Side-chain substitutions in a minibinder against a Lacticaseibacillus methyltransferase

A phenylalanine on a β-strand stands out among the leucines, valines and prolines of this site on a SAM-dependent methyltransferase from Lacticaseibacillus. The binder is a helical miniprotein of 64 residues. All structures here are modelled, and all effects on binding are computed from them rather than measured.

Target sequence: MPDIYPKMHPDQPESLPTNTGDRQPLWQALAKQAPNLNGKRVLAIHSGDGWFCRYAINHGAVAVLGIDADAQAISDARATASSDRLRYRIMPDSRLDLLTGPYDLIIGTFDLAHDDLHQITHVLAKLLRHNGQMLAAVTTPLAKPQVDQEPQLNTLFTTNLAIDTVYQITDARLSVQEQIHLVFSSRAHRHD

Starting binder: MSKEEIIRNIIMVILSIQISFGMDQKKTLKLVERLAKMVENGASEKELMKFLKEVEEIYEEYSS

Predicted starting complex, target first:
């Protein structure tokens, strides 16, 4: 079967055409925090034009599914690259329960004020492999200069996830106002 | 605690409430907008600490 996805260098994630606007720096920050992707099955939520999905394939992921409700973003992602290993679906958050797992990594960008994180994380936790990881960037609309912070090892217990690490992100390439952005890593709590 | 640390902690508590208990999105937006206005208006450390305690009380209400 021919190789239909683009060849990417691991050190040049910006070499591919992308139109992610304000979210590109968030995805780049997530990529910096991502675990080893080699051999991993990855689900990307609010994947936009697919930059991270292509990044993940180039870094050895064996399967990537990108999900976004924006049909144009998904069309652009498919036009840039798709394959047996790199696929996309148009899907609103309300239909995420239609997805089947398991995934080694679930990764996404979210907005604290407007996304239903309780419902989303509840659904996504069921899709994680045992000891699978979720990694998320959560934005807030604060207009203050951001300061990079070292990871905090505080664990926030939730009904669905253990939040192990939270970073505050500052990146001069962020196009939104001076917002505080959090990246957190979490593992599924399996209910037996 | 610095202002930045207090602000981060407020956000972390709001996030924890939302993920753990599913606080109403209108309430979530009001809390986030209030924090944004406090930060924009140069709220003092004392004012920010008071707000942190308020969101911690909301967390305790949900967790009980």
């Amino acid at each position: 079967m021919p190789d239909i996805y683009p060849k990417m260098h691991p050190d040049q994630p910006e070499s591919l055409p992308t139109n992610t606007g304000d979210r590109q720096p968030l995805w780049q920050a997530l990529a910096k925090q991502a675990p080893n992707l080699n051999g991993k099955r990855v689900l990307a939520i609010h994947s936009g034009d697919g930059w991270f999905c292509r990044y993940a394939i180039n870094h050895g992921a064996v399967a990537v599914l990108g999900i976004d409700a924006d049909a144009q973003a998904i069309s652009d992602a498919r036009a840039t690259a798709s394959s047996d290993r790199l696929r996309y679906r148009i899907m609103p958050d309300s239909r995420l329960d239609l997805l089947t797992g398991p995934y080694d990594l679930i990764i996404g960008t979210f907005d604290l004020a407007h996304d239903d994180l309780h419902q989303i994380t509840h659904v996504l936790a069921k899709l994680l492999r045992h000891n699978g990881q979720m990694l998320a960037a959560v934005t807030t609309p604060l207009a203050k200069p951001q300061v990079d912070q070292e990871p905090q090892l505080n664990t926030l217990f939730t009904t669905n996830l253990a939040i192990d690490t939270v970073y505050q992100i500052t990146d001069a390439r962020l196009s939104v106002q001076e917002q505080i952005h959090l990246v957190f890593s979490s593992r599924a709590h399996r209910h037996d | 605690m610095s202002k930045e640390e207090i602000i981060r902690n407020i956000i972390m508590v709001i996030l924890s409430i939302q993920i753990s208990f599913g606080m109403d999105q209108k309430k979530t937006l009001k809390l986030v907008e209030r924090l944004a206005k406090m930060v924009e208006n140069g709220a003092s450390e004392k004012e920010l600490m008071k707000f942190l305690k308020e969101v911690e009380e909301i967390y305790e209400e949900y967790s009980s």

At the start, binder helices 1 and 2 rest against target L112, L117, V138, P141 and L142. Each trial alters the reference, meaning the best design so far, and its substitutions carry forward only if the variant becomes the new reference. Residues belong to the binder unless marked as the target's.

Trial 1 makes T28F and L35M, and the predicted effect is strongly unfavorable for binding. On helix 2, T28 lies against target L112 and L35 against target L142. The variant cannot be placed reliably, so its contacts are unknown. A ring may be too bulky at position 28.

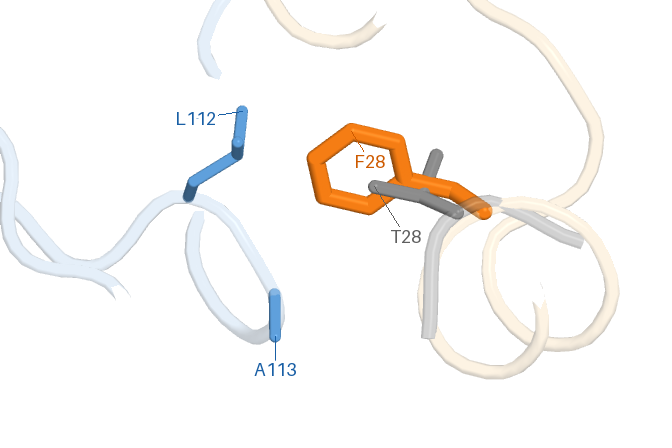
T28F overlaid on the earlier pose near target L112 and A113, with the old side chain gray, the new one orange and target residues blue. Only one of the repeated predictions is pictured each time, with dashes for its possible hydrogen bonds; the text follows the consensus of the predictions, so the two can differ.

In comparison to the reference, the binder carrying I19S and L29N in trial 2 shows a large loss of predicted affinity. I19 has a backbone hydrogen bond with target H118, while L29 grazes target A113 and H114. No dependable pose emerges, perhaps because both substitutions remove hydrophobic surface.

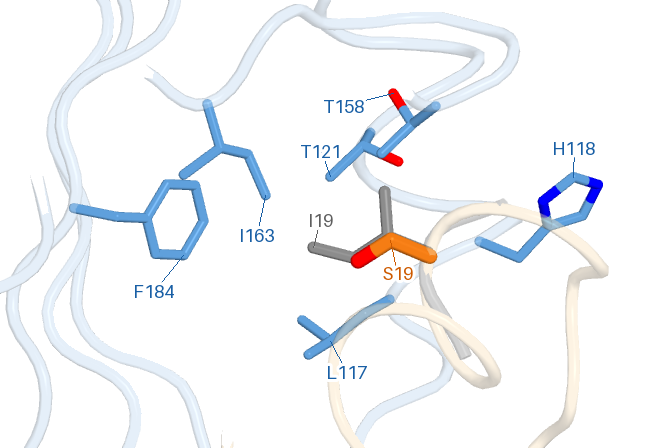
I19S overlaid on the earlier pose near target L117, H118 and F184.

With Q18D and V39L in place for trial 3, modelled binding falls sharply. Q18 on helix 1 leans on target L117, and V39 has no stable contact. The variant's placement is uncertain, but a short, charged aspartate would plausibly suit that leucine poorly.

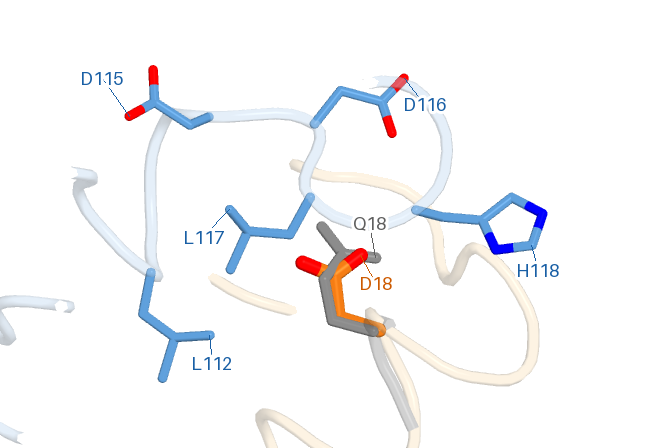
Q18D overlaid on the earlier pose near target D115, D116 and L117.

Trial 4's pair, R8Y and Q18F, is predicted to enhance affinity compared with the reference. R8 only brushes target Q149 and Q168, whereas Y8 settles on target L153. F18 keeps the contact with target L117 and adds target L112 and H118. Both rings probably cover nonpolar surface better, though their contributions cannot be separated.

The binder also shifts: E4 reaches target Q146, I7 meets target L142, L15 leaves target L112, and the backbone hydrogen bond with target H118 passes from I19 to M23. This variant becomes the reference.

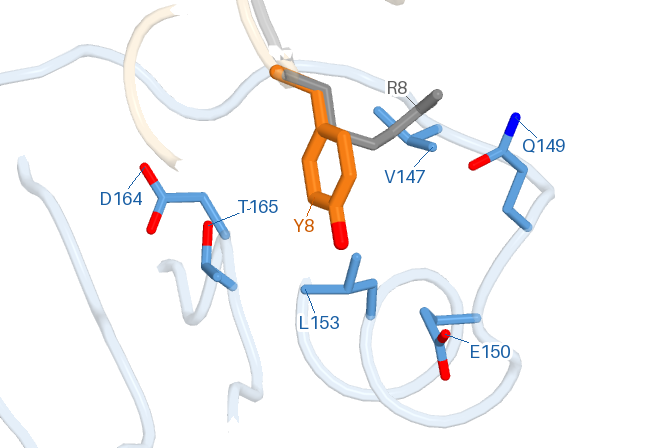
R8Y near target V147, Q149 and L153, with the old binder overlaid on the new pose.

Relative to the new reference, trial 5's combination of I11V, S16F and V32Y is expected to bind far worse. I11 contacts target L142, V32 contacts target L112 and P141, and S16 has no regular partner. Shortening one packed side chain and enlarging another may spoil the fit, but there is no trustworthy pose to check.

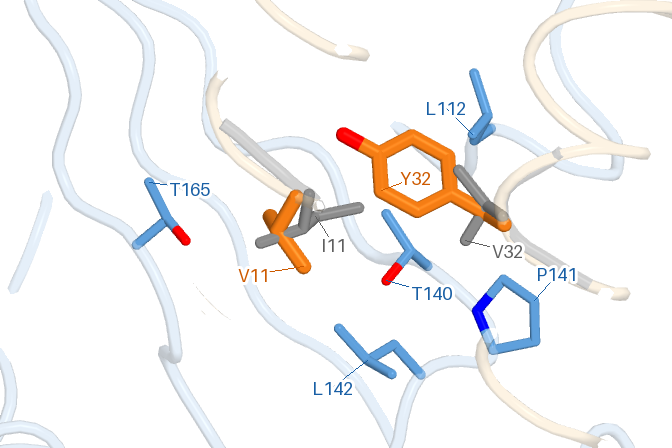
V32Y and I11V overlaid on the earlier pose near target L112, P141 and L142.

Trial 6 introduces M23L, Q25N and E40V, with a computed effect that is very unfavorable for binding. In the reference, Q25 hydrogen-bonds to the backbone of target L112, D115 and L117, loop residue M23 bonds to target H118, and E40 makes no lasting contact. The variant's pose is unresolved. Asparagine keeps the amide but is one carbon shorter, so it may not reach that backbone.

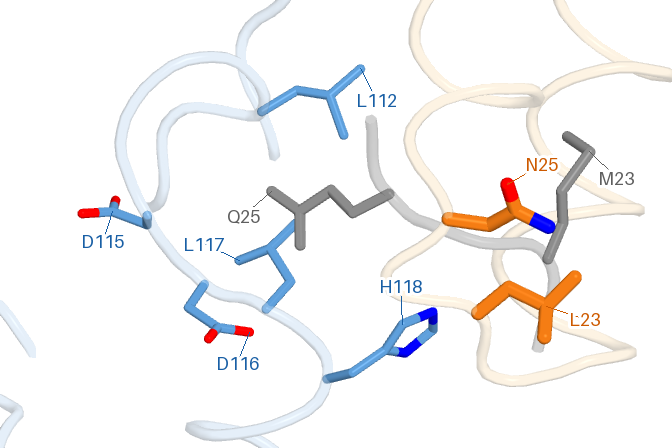
Q25N and M23L overlaid on the earlier pose near target L112, D115, L117 and H118.

Against the reference, the binder carrying M12R, L15A and E33S in trial 7 shows a loss of predicted affinity. M12 lies on target Y167, while R12 merely skims target Q152 and L153. A15 and I11 gain target L182, but E4 loses target Q146 and I7 loses target L142. Position 33 grazes target P141 either way. Trading nonpolar packing for a charge at position 12 may contribute.

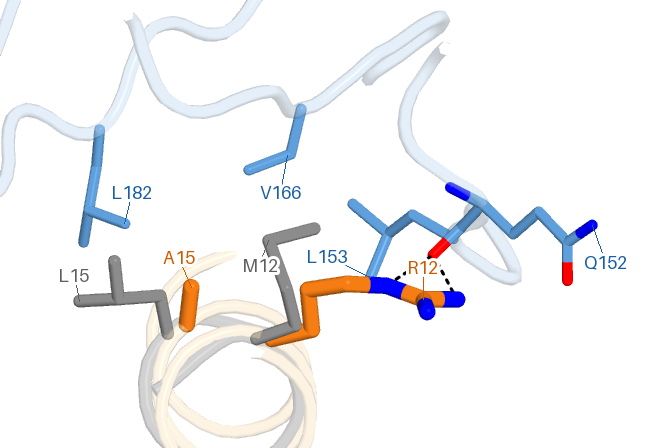
M12R and L15A near target Q152, L153 and L182, with the old binder overlaid on the new pose.

With I7V and I19F in place for trial 8, predicted binding rises greatly. I19 hardly reaches target L182, but in the shifted pose F19 presses against target V138 and F184, the strand phenylalanine. V7 has only a light touch on target L142 and P145. Since position 7 loosens its contact, the new ring is the likelier source of the gain. Both substitutions enter the reference.

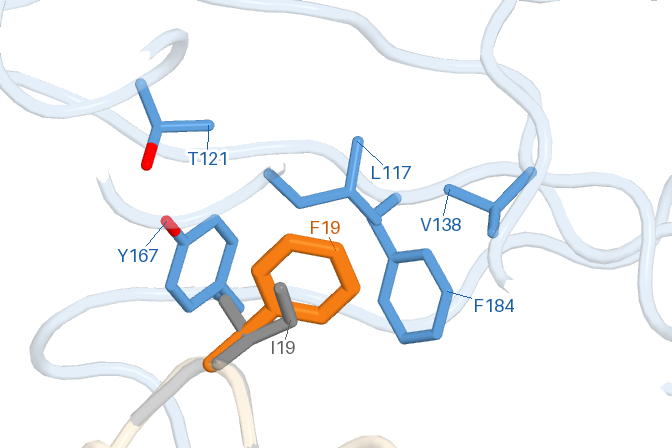
I19F near target V138 and F184, with the old binder overlaid on the new pose.

Trial 9's set of I10T, M12I and E56Q, compared with that reference, is predicted to enhance affinity. By now M12 only brushes target L182. After another shift, I12 nestles against target L153 and V166, suitable partners for a branched hydrocarbon. Positions 10 and 56 have no consistent contact before or after, which points to M12I without proving it. All three carry forward.

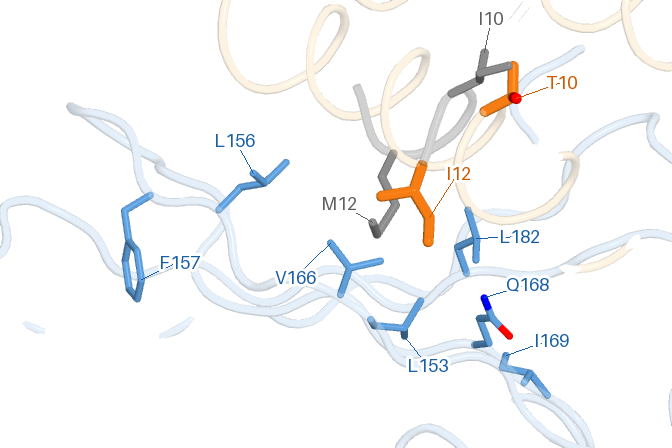
M12I and I10T, with target L153, V166 and L182.

Relative to the reference, E4A with S63A in trial 10 is expected to bind about the same. A4 meets target P145 and V147 just as E4 does, suggesting that the charge matters little. Position 63 on helix 3 stays out of the interface. The reference is unchanged.

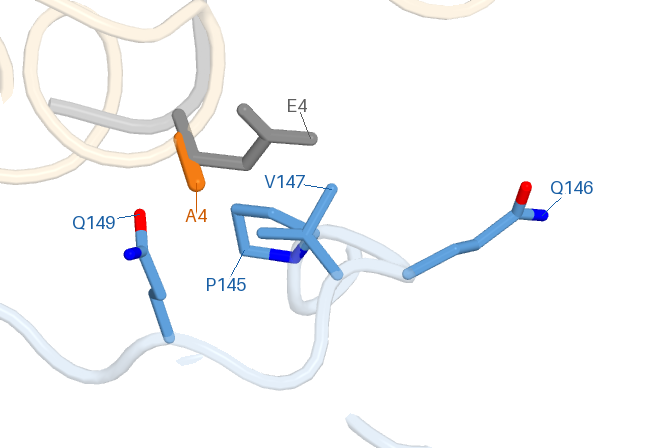
E4A beside target P145 and V147.

Trial 11 brings I12L, E33V and K37E, and the predicted effect is unfavorable for binding. L12 retains target L153 but exchanges target V166 for F157. Positions 33 and 37 on helix 2 have no stable partners in either design, so the contacts do not clearly explain the decline.

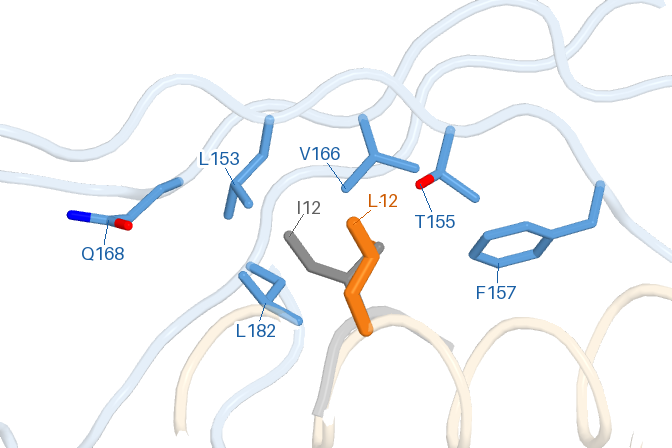
I12L among target L153, F157 and V166.

In comparison to the reference, the binder carrying Y8Q and F19I in trial 12 shows a large loss of computed affinity. Y8 now lies among target P145, P151, Q168 and I180, and Q8 holds none of them. F19 spans target V138, I163 and F184, whereas I19 meets target L117 and F184. The pose shifts and F18 regains target L112, apparently too little to make up for two missing rings.

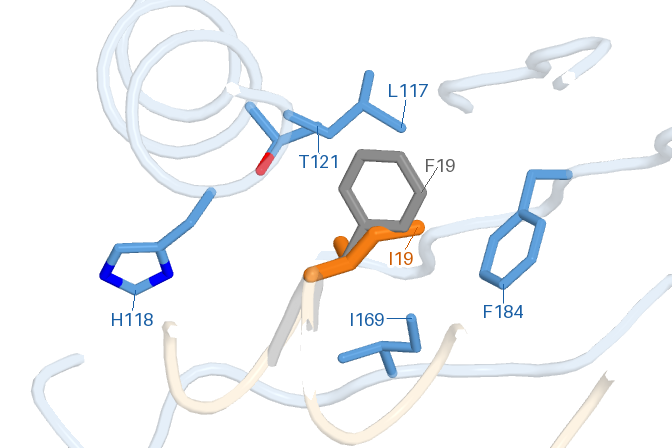
F19I near target L117 and F184, with the old binder overlaid on the new pose.

With Q25K and L29K in place for trial 13, modelled binding falls steeply. Q25 supplies the hydrogen bonds to the target backbone, and L29 now covers target L112, A113 and P141. The variant finds no convincing pose. Lysine cannot both donate and accept hydrogen bonds as an amide does, and burying its charge is probably costly at either position.

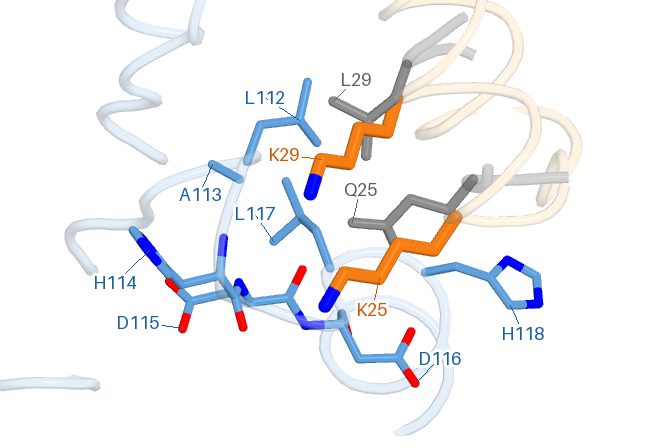
Q25K and L29K near target L112, A113, D115 and L117.

Trial 14's combination of I12L, L15A and K37E is predicted to roughly preserve affinity compared with the reference. L12 again swaps target V166 for F157. L15 contacts target L112 and F184, while A15 contacts target F157 and L182, and S16 also gains target F157. This new packing may offset what is lost, and it suggests that alanine at position 15 need not explain trial 7. The reference stays.

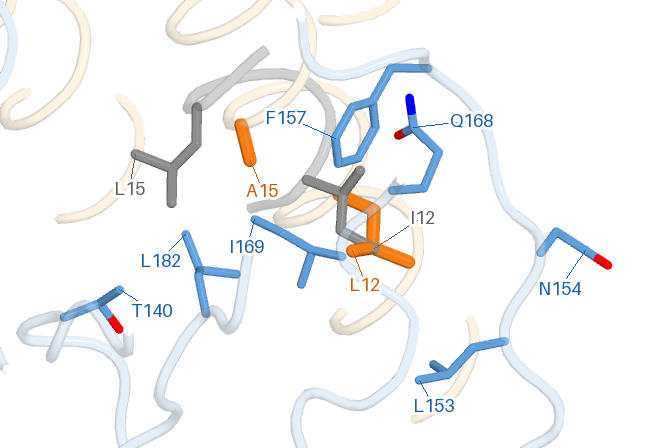
I12L and L15A near target L153, F157 and L182.

Relative to the reference, I12L with F19V in trial 15 is expected to bind far worse. L12 makes the same exchange as before and L15 picks up target L182, but V19 keeps only target F184, losing target V138 and I163. Because I12L also appears in milder outcomes, suspicion falls on valine's short reach.

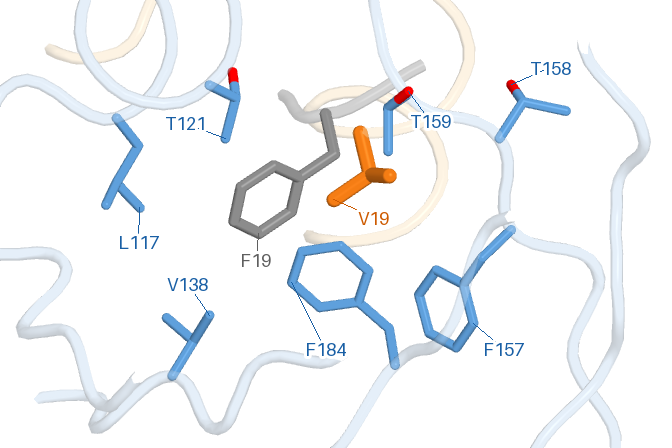
F19V near target V138 and F184.

Trial 16 makes I11L, F19E and L29Q, and the computed effect is strongly unfavorable for binding. I11 sits against target T140, L142 and L182, F19 against target V138, I163 and F184, and L29 against target L112, A113 and P141. The variant cannot be positioned with confidence. Glutamate and glutamine probably suit these nonpolar surfaces poorly, and leucine's different shape may add to the cost.

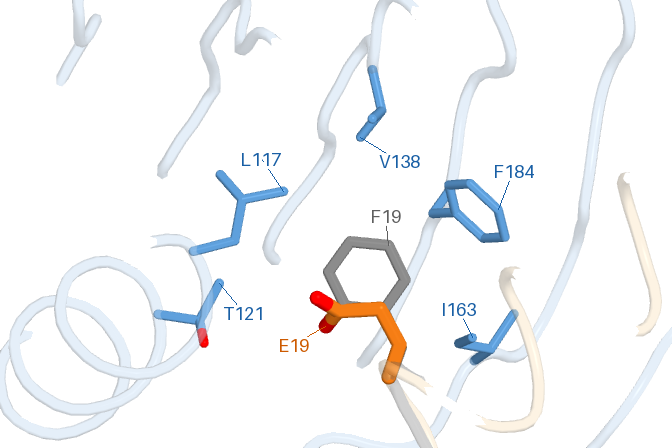
F19E overlaid on the earlier pose near target V138, I163 and F184.

The best design overall comes from trial 9. It carries I7V, R8Y, I10T, M12I, Q18F, I19F and E56Q, has a confidently modelled interface, and is predicted to bind far better than the start.

Final binder: MSKEEIVYNTIIVILSIFFSFGMDQKKTLKLVERLAKMVENGASEKELMKFLKEVQEIYEEYSS

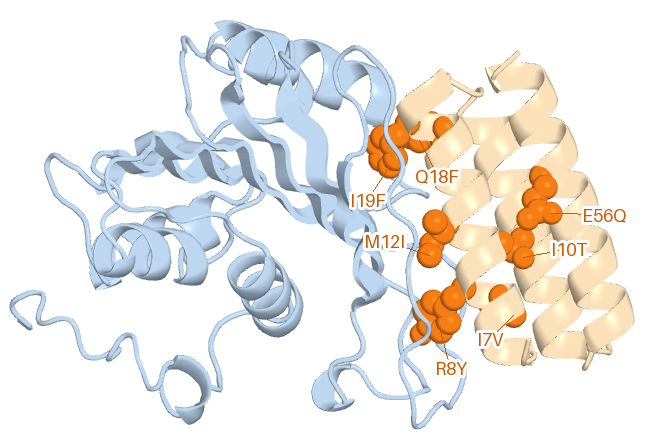
The final complex, with the target pale blue, the binder pale orange and side chains that differ from the start as orange spheres.

Against this target, the predictions favor a hydrophobic face on helix 1 with three aromatic rings: Y8 by target P145 and P151, F18 on target L117 and H118, and F19 on target V138, I163 and F184. Between them, they favor aliphatic side chains, with I11 against target L142 and L182 and I12 against target L153 and V166. On helix 2, they favor keeping Q25 for its hydrogen bonds to the target backbone, along with the modestly sized T28, L29, V32 and L35 over target L112, P141 and L142.

Positions 4 and 63 appear to tolerate alanine, as does position 15 in one combination. Since every trial changes several residues, each preference remains an inference. With that caution, the predictions argue against shrinking F19, placing charge at positions 12, 18, 19, 25 or 29, making position 29 polar, or crowding positions 28 and 32 with rings.